# Tuning an antibody against an Asgard thioredoxin-like protein

The surface this antibody covers is mostly loop: one stretch rich in alanine and proline, another of small residues with exposed backbone, and a third where isoleucines flank a lysine. It belongs to a thioredoxin-like fold domain-containing protein from the Asgard group, and the sequence may be just one domain.

Target: MRLELLLAAPPTRRCKALEEMFKQFVSENPKLKLDIYYAGTACSIPTTRGFKKTINKTIKIPMAFINGKPIPKELHNDIEKIRAILSEEFSKGESNWDD

Starting antibody Fv: VH: EVQLVESGGALVQPGRSLRLSCAASGFKVSDNNMHWVRQAPGKGLEWVSGIMFDGRKSGYADSVKGRFTISRDNAKNSLYLQVNSLRAEDTALYYCVKLSRGGDDDDDELHMTAYWGQGTLVTVSS VL: DIVMTQFPLSLPVTPGEPASISCRSSQSLLKFSPFQFLDWYLQKPGQSPQLLIYLVENRASGVPDRFSGSGSGTDFTLKISRVEAEDVGVYYCMQGTIPLTFGQGTRLEIK

Predicted complex (target, then binder):
């Protein structure tokens, strides 16, 4: 399972809270990948399909992507519901992990 | 209100050094992405250096690498550019710039704000 | 470094007429960035640069709707639908991934 965060530069309080929750989730599940993108910084690898859909448009910040799919935009400020989605996608097993 | 006031520009001979300063108010320099951008007389804009909000990422244009050093002083809420081994081509108006991408705690849209000072003039002449 | 090339470099216009400025990057702005951080600045005579357009097509606060941006990949355009006297100055495109790079500037003048 690949996790991606898009955060403001500099990060807001909400950005920092979401980053901390994702880092904790990954620390408990070491096979997971977490990539963090601060707006306006370069990536060392090409971005996933999720980020490409946001070309030329503003989006809600912070934003999270699970296997290249954005978290529903109505949930962008609801860390508890985002955590529940993470746990559900993780519980689907290795056949749901990107590569 | 955000304000940026540059100082330290002077007329100097080639090979000399200067320390450019940017006094900031209305925000914390240590929490923000800060840049130096210069403009030679009658010429375009050239990015010189930047330092990121976390202090771990800083960068320099190739034309100034090894001669210029960006730094900040949290106690004075100031950004600095140490400019060493000055050359004629370093003659420019030096701007302090604050760039932000994204909202704040009340605004969750990915948008940009940019604040520029008035600049401090460095003239390098024999 | 990503090289930004603007054209034309000089743009005399009649008031009320449209204007168009092109900006080309030496590589796609999407190669190593999830967004096209392509911004436009206006530097009016004797002033510091001011932001007009960010993320290719989004107007900054207070910018009139006669300004519009477009483009993708390596080719970007700033358009002014009806030029006014206050629009005089030098227009710069900038790619917003460090190291930041600017176009050479386009000087817009009223004839």
């Amino acid at each position: 399972m690949r996790l991606e965060l898009l955060l403001a530069a500099p990060p807001t309080r909400r950005c920092k809270a979401l980053e901390e929750m994702f880092k904790q989730f990954v620390s408990e599940n070491p096979k997971l990948k977490l990539d963090i993108y601060y707006a306006g910084t370069a990536c060392s690898i090409p971005t996933t399909r999720g980020f490409k859909k946001t070309i030329n448009k503003t989006i809600k910040i912070p934003m999270a992507f699970i296997n290249g799919k954005p978290i529903p935009k109505e949930l962008h400020n609801d860390i508890e519901k985002i955590r529940a989605i993470l746990s559900e996608e993780f519980s689907k097993g290795e056949s749901n992990w990107d590569d | 209100e955000v304000q940026l006031v540059e100082s330290g520009g002077a007329l100097v001979q080639p090979g000399r050094s200067l320390r450019l300063s940017c006094a900031a108010s209305g925000f914390k320099v240590s929490d923000n992405n800060m840049h130096w951008v210069r403009q030679a007389p009658g010429k375009g804009l050239e990015w010189v250096s930047g330092i990121m909000f976390d202090g771990r990422k800083s960068g320099y244009a190739d034309s100034v690498k090894g001669r210029f050093t960006i730094s900040r002083d949290n106690a004075k809420n100031s950004l600095y550019l140490q400019v060493n081994s000055l050359r004629a081509e370093d003659t420019a108006l030096y701007y302090c710039v604050k760039l932000s991408r994204g909202g704040d705690d009340d605004d969750d849209e990915l948008h940009m704000t940019a604040y520029w000072g008035q600049g401090t003039l460095v003239t390098v002449s024999s | 470094d990503i090289v930004m090339t603007q054209f034309p470099l000089s743009l005399p216009v009649t008031p009320g007429e449209p204007a168009s400025i092109s900006c080309r990057s030496s590589q796609s702005l999407l190669k190593f960035s999830p967004f096209q951080f392509l911004d436009w600045y206006l530097q009016k005579p004797g002033q510091s640069p001011q932001l007009l357009i960010y993320l290719v097509e989004n107007r900054a606060s207070g910018v009139p709707d006669r300004f519009s941006g477009s483009g993708s990949g390596t080719d970007f355009t700033l358009k002014i639908s009806r030029v006014e006297a206050e629009d005089v100055g030098v227009y710069y495109c900038m790619q917003g991934t460090i190291p930041l790079t600017f176009g050479q500037g386009t000087r817009l003048e009223i004839k």

All structures and outcomes here are computed predictions, with nothing measured at the bench. Antibody residues carry H: or L: for the heavy or light chain, target residues have no prefix, and numbering runs sequentially along each chain. At every step, a script mutates the running best and the result is compared with it.

1. L:G96S adds a small side chain to a CDR-L3 glycine that grazes G40. The design ranks lower than the start. Serine makes the same faint contact, so the interface offers no clear explanation.

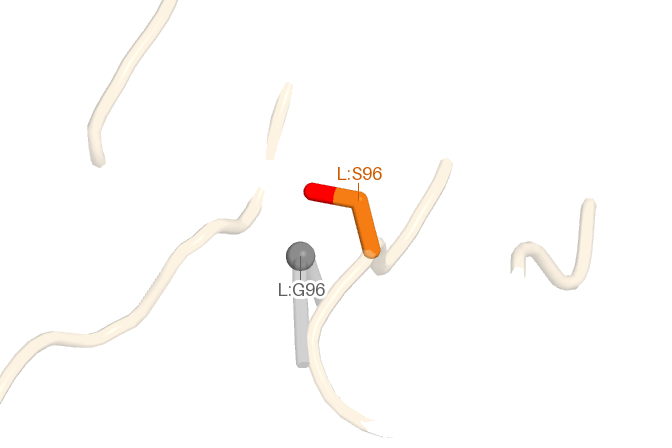
Close-up of L:G96S, with no target residue near enough to draw; close-ups show old side chains in gray, new ones in orange and target residues in blue. Dashes in these pictures mark polar contacts in a single prediction; only those that persist from model to model count as bonds in the text.

2. H:N33R replaces a CDR-H1 asparagine that brushes A9 and P10. It scores below the start. Arginine lies against G40 and hydrogen bonds to T41 and the A39 backbone, but those gains may not repay the cost of confining a long, charged side chain.

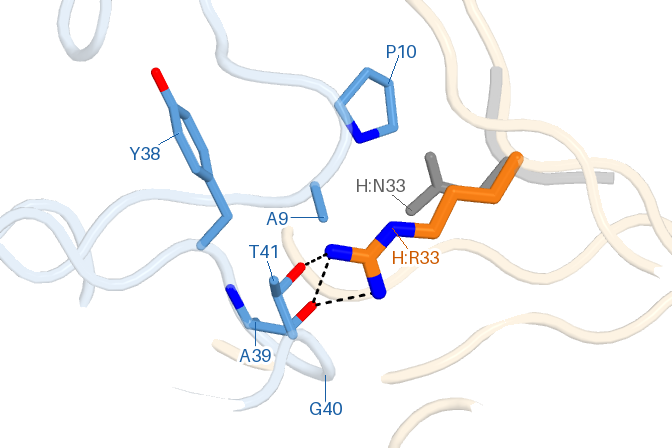
H:N33R with A9, P10 and Y38 through T41.

3. H:R101Y and L:F37Y come together. The CDR-H3 arginine touches A39 and shares a backbone hydrogen bond with A9, while the CDR-L1 phenylalanine covers A39 and G40. The pair ranks higher and becomes the running best. H:Y101 keeps the A9 bond and adds G40; L:Y37 hydrogen bonds to the A39 backbone and extends over T41 and A42. Flat rings plausibly suit these small residues, though the credit cannot be divided.

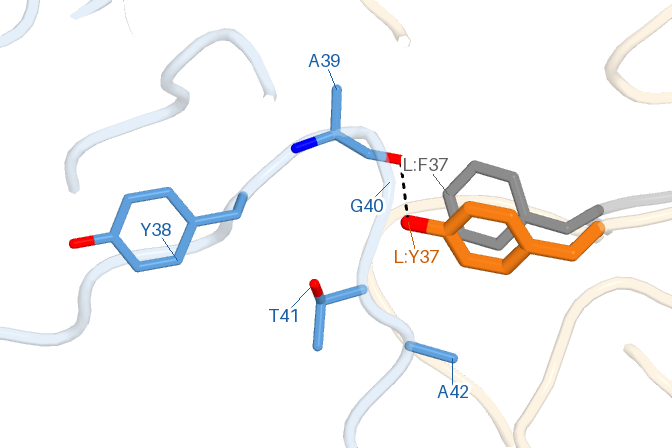
L:F37Y with Y38 through A42, the old binder laid onto the new pose.

4. L:F35I alters a CDR-L1 ring nestled among L6, A39, I55 and I59. This one scores below the running best. Isoleucine holds the larger hydrophobic partners but loses A39, suggesting that phenylalanine fills the patch more completely.

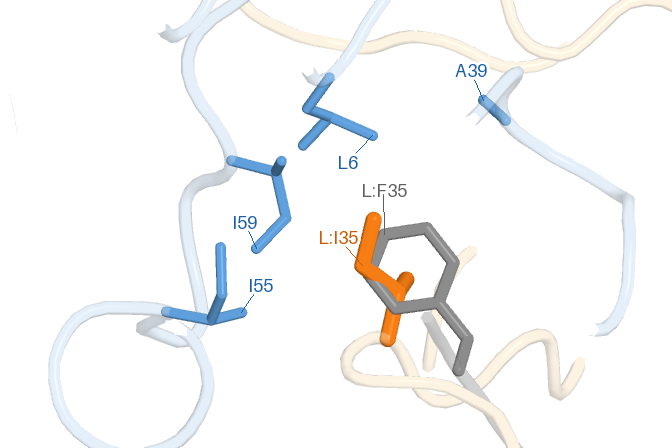
L:F35I with L6, A39, I55 and I59.

5. H:G103V and L:S33V introduce valines in CDR-H3 and CDR-L1. The glycine skims A8, T12 and I61; the serine touches target Y37 and hydrogen bonds to the backbones of C43 and I45. Together they rank lower. H:V103 meets I61 and L:V33 gains T47, but the I45 bond disappears, as does the salt bridge from H:D105 to R13. Either mutation could be responsible.

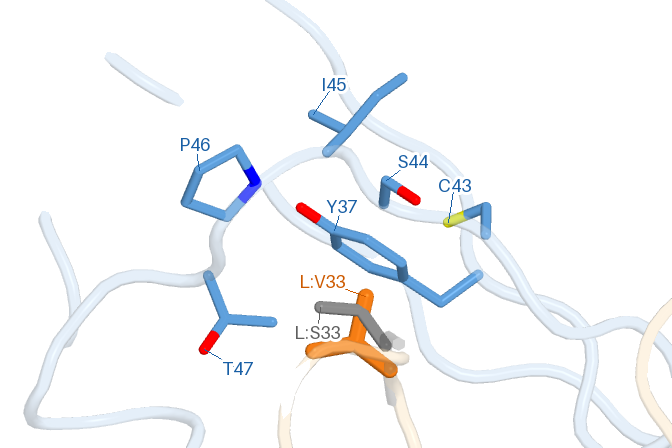
L:S33V with target Y37 and C43 through T47.

6. L:S33L changes that serine alone, at its contacts with target Y37, C43 and I45. The result scores below the running best. Leucine keeps the C43 backbone bond and reaches P46, but loses Y37 and has no hydroxyl for I45. A small polar group probably fits this loop better.

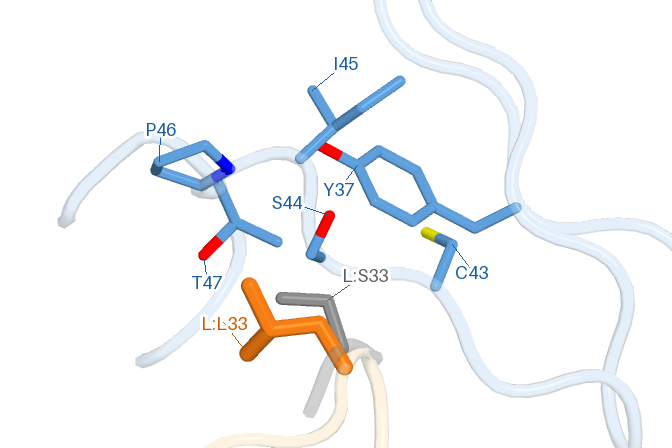
L:S33L with target Y37 and C43 through T47.

7. L:Y37N swaps the tyrosine spanning A39 through A42 for a short amide. The design ranks lower. Asparagine hydrogen bonds to the G40 backbone but touches only that residue, so the ring's broad coverage seems to matter.

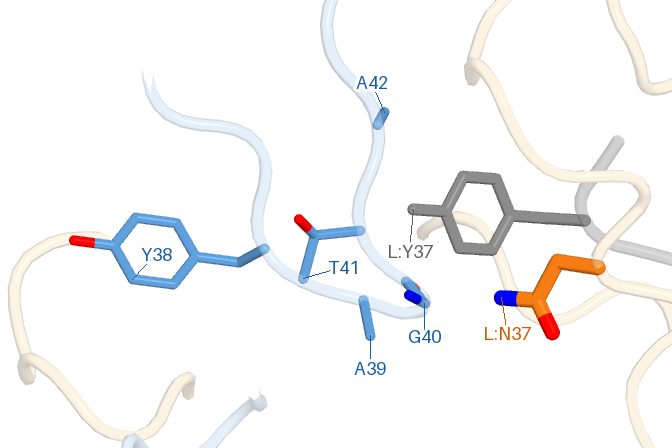
L:Y37N with Y38 through A42.

8. L:Y37D puts an acid in place of the same tyrosine over A39 through A42. It scores far below the running best. Aspartate only grazes G40, and likely adds the cost of an unpaired charge to the loss of the ring.

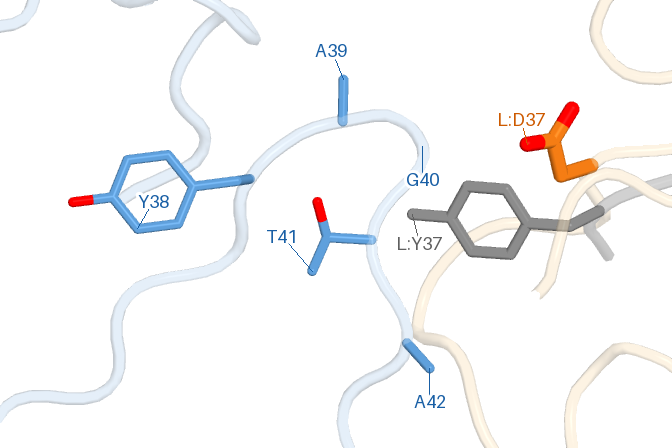
L:Y37D with Y38 through A42.

9. L:S33N and L:Y37K change both the serine bonded to C43 and I45 and the tyrosine over A39 through A42. The combination ranks lower. Asparagine bonds to C43 but not I45, lysine contacts only G40, and H:L110 loses its backbone bond to I59. This fits the earlier steps at both positions without isolating either.

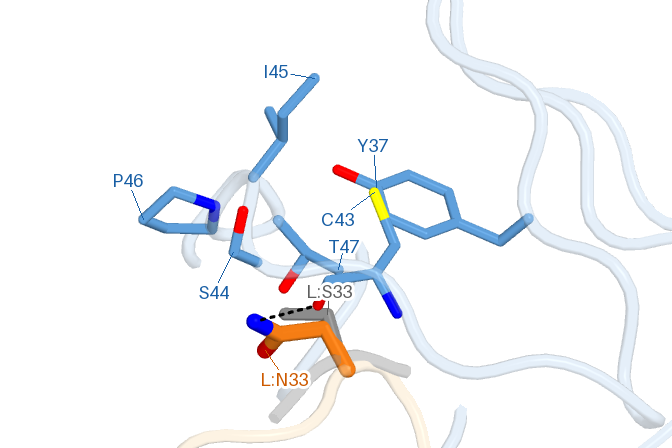
L:S33N with target Y37 and C43 through T47.

10. H:D108G removes a CDR-H3 side chain that forms a salt bridge with K73; the residue also shares a backbone bond with I61. The design ranks about level, and the running best stays. The backbone bond survives, while this salt bridge and that of H:D105 with R13 vanish. Those charge pairs apparently contribute little.

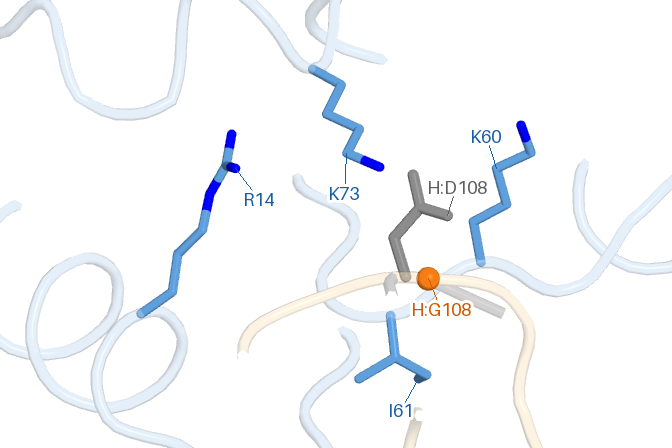
H:D108G with R14, K60, I61 and K73.

11. H:L99V shortens a CDR-H3 leucine that has no consistent target contact. It scores above the running best and is carried forward. Valine only brushes A9, too little to explain the gain; it may help shape the loop.

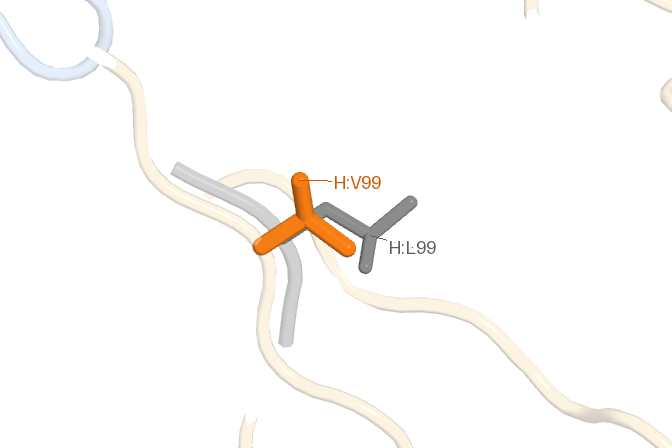
H:L99V, with no target residue near enough to draw.

12. H:S100E lengthens and charges the neighboring serine, which lightly touches A9 and P10. The ranking is essentially unchanged, and the mutation is not kept. Glutamate rests against P10, but proline offers its charge no partner, which may cancel the benefit.

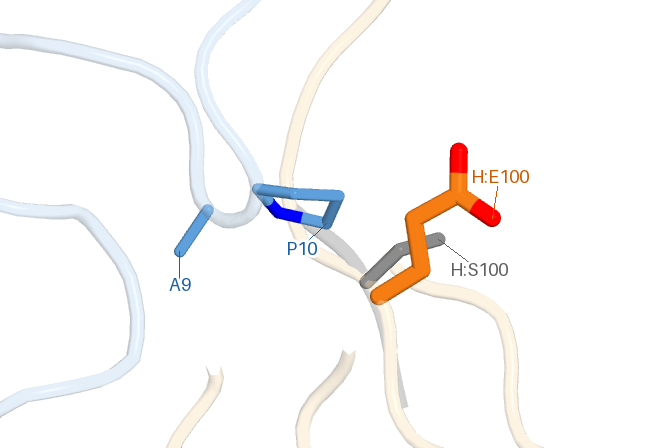
H:S100E with A9 and P10.

13. H:G103P replaces the CDR-H3 glycine, now just skimming T12. The design ranks higher, making it the running best. Proline settles against T12 and I61 and may also stiffen the loop in a useful shape. The gain comes despite H:D105 losing its contacts with R13.

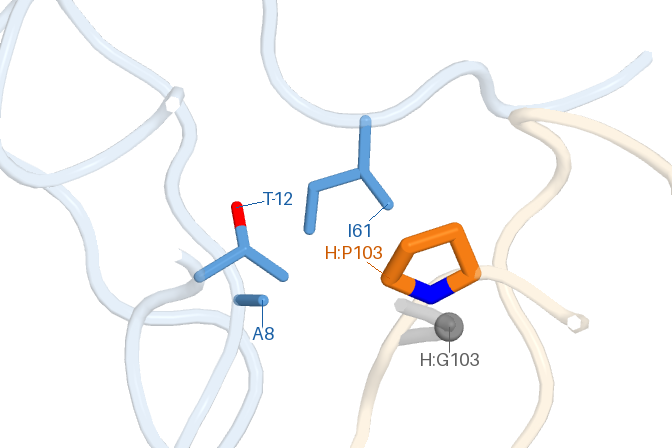
H:G103P with A8, T12 and I61.

14. L:T97N changes a CDR-L3 threonine resting against A42. It scores below the running best. Asparagine hardly reaches A42, and L:F32 loses that contact too, although CDR-H3 gains bonds to K60 and N77. Threonine's methyl group is probably the better match for alanine.

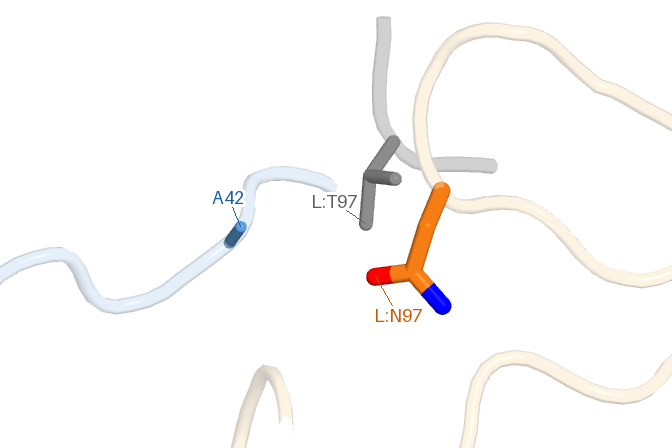
L:T97N with A42.

15. H:N33I and H:L110M arrive together. The asparagine grazes A9 and G40, while the CDR-H3 leucine lies against I59 and I61 and bonds to the I59 backbone. The pair ranks much lower. Isoleucine makes only faint contacts; methionine touches A39 and I61 but lets go of I59. L:S33 also loses its C43 bond, so the disturbance appears to spread, though its source is unresolved.

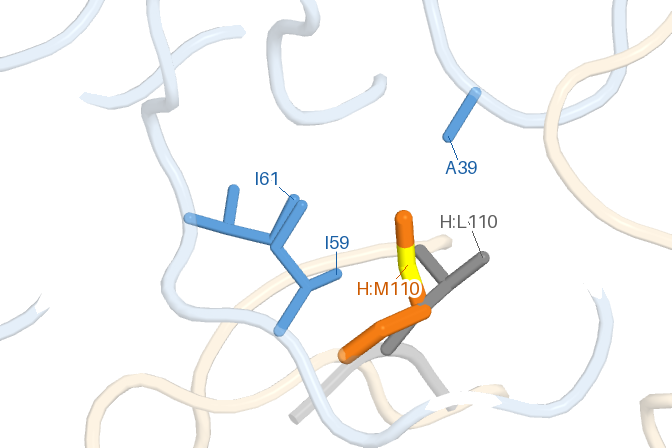
H:L110M with A39, I59 and I61.

16. L:F35I returns with L:I98P. The phenylalanine contacts L6, A39, I55 and I59, and the CDR-L3 isoleucine has no stable partner. The design scores about even, leaving the running best in place. L:I35 retains only L6 and I59, L:P98 brushes G40 and A42, and L:F32 shifts toward C43, S44 and P46. Proline might offset the loss seen in step 4, but the background has changed too.

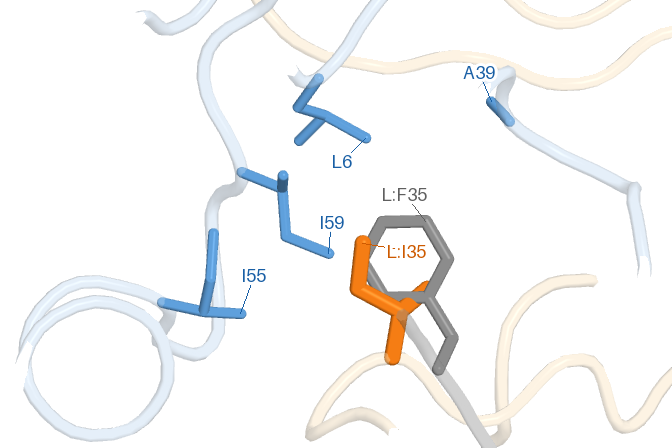
L:F35I with L6, A39, I55 and I59.

17. H:N32W and L:P34L enlarge a CDR-H1 asparagine touching P10 and a CDR-L1 proline touching L6, target Y37 and F51. The result falls far below the running best. Tryptophan finds no new partner, leucine trades L6 for I55, and L:S33 loses target Y37 and its C43 bond. Removing the proline may reshape CDR-L1, though tryptophan could share the blame.

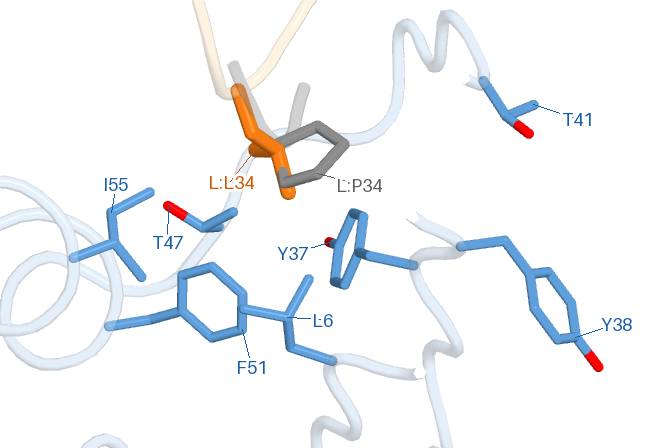
L:P34L with target L6, Y37, Y38, T41, T47, F51 and I55.

18. H:S100D and L:S33N replace two serines, the first brushing A9 and P10, the second touching target Y37 and bonded to C43 and I45. The design ranks lower. Aspartate meets P10; asparagine touches A42 and bonds to C43 but loses Y37 and I45. Step 6 makes the light-chain mutation a plausible cause, although neither is tested alone.

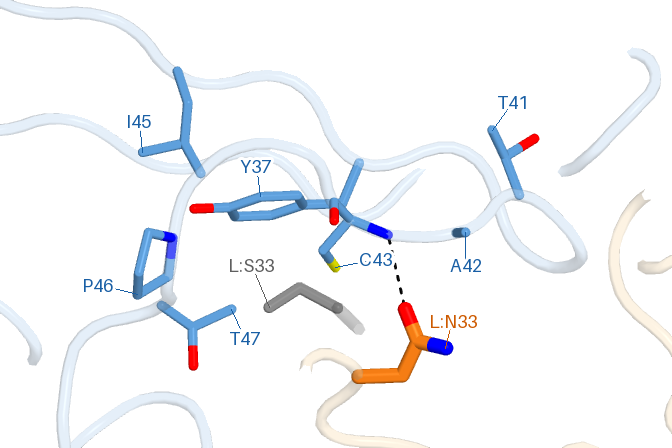
L:S33N with target Y37, T41 through C43 and I45 through T47.

The overall best is the design from step 13, carrying H:L99V, H:R101Y, H:G103P and L:F37Y. It ranks far higher than the start, and its interface is predicted with confidence.

Final design: VH: EVQLVESGGALVQPGRSLRLSCAASGFKVSDNNMHWVRQAPGKGLEWVSGIMFDGRKSGYADSVKGRFTISRDNAKNSLYLQVNSLRAEDTALYYCVKVSYGPDDDDDELHMTAYWGQGTLVTVSS VL: DIVMTQFPLSLPVTPGEPASISCRSSQSLLKFSPFQYLDWYLQKPGQSPQLLIYLVENRASGVPDRFSGSGSGTDFTLKISRVEAEDVGVYYCMQGTIPLTFGQGTRLEIK

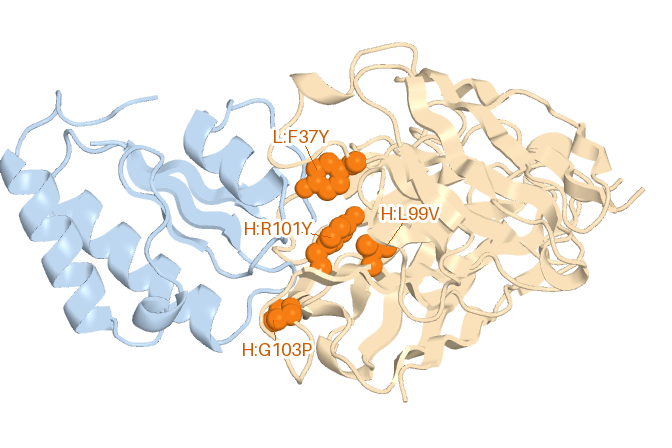
The whole final complex, with the target in pale blue, the binder in pale orange and side chains that differ from the start as orange spheres.

For this target, the predictions favor aromatic cover over the small residues from A39 to A42, supplied by L:Y37 and H:Y101, with L:T97 beside A42. CDR-L1 does well with a small hydroxyl at L:S33 for the C43 to I45 backbone, followed by L:P34 and L:F35 against the hydrophobic patch of L6, F51, I55 and I59.

In the heavy chain, the favored design uses compact H:V99 and rigid H:P103, the latter against T12 and I61. Backbone bonds join H:Y101 to A9, H:D108 to I61 and H:L110 to I59, with the leucine also covering both isoleucines. H:F53 contacts A9, P11 and Y38, and H:E109 pairs with K60, though neither is varied.

The predictions argue against short polar or charged replacements for L:Y37, especially aspartate, and against larger residues at L:S33 or H:N33. Mutating L:P34 or H:L110 looks risky, on evidence from paired mutations only. The salt bridges to R13 and K73 appear dispensable, so close fit and backbone hydrogen bonds are the better priorities for predicted binding.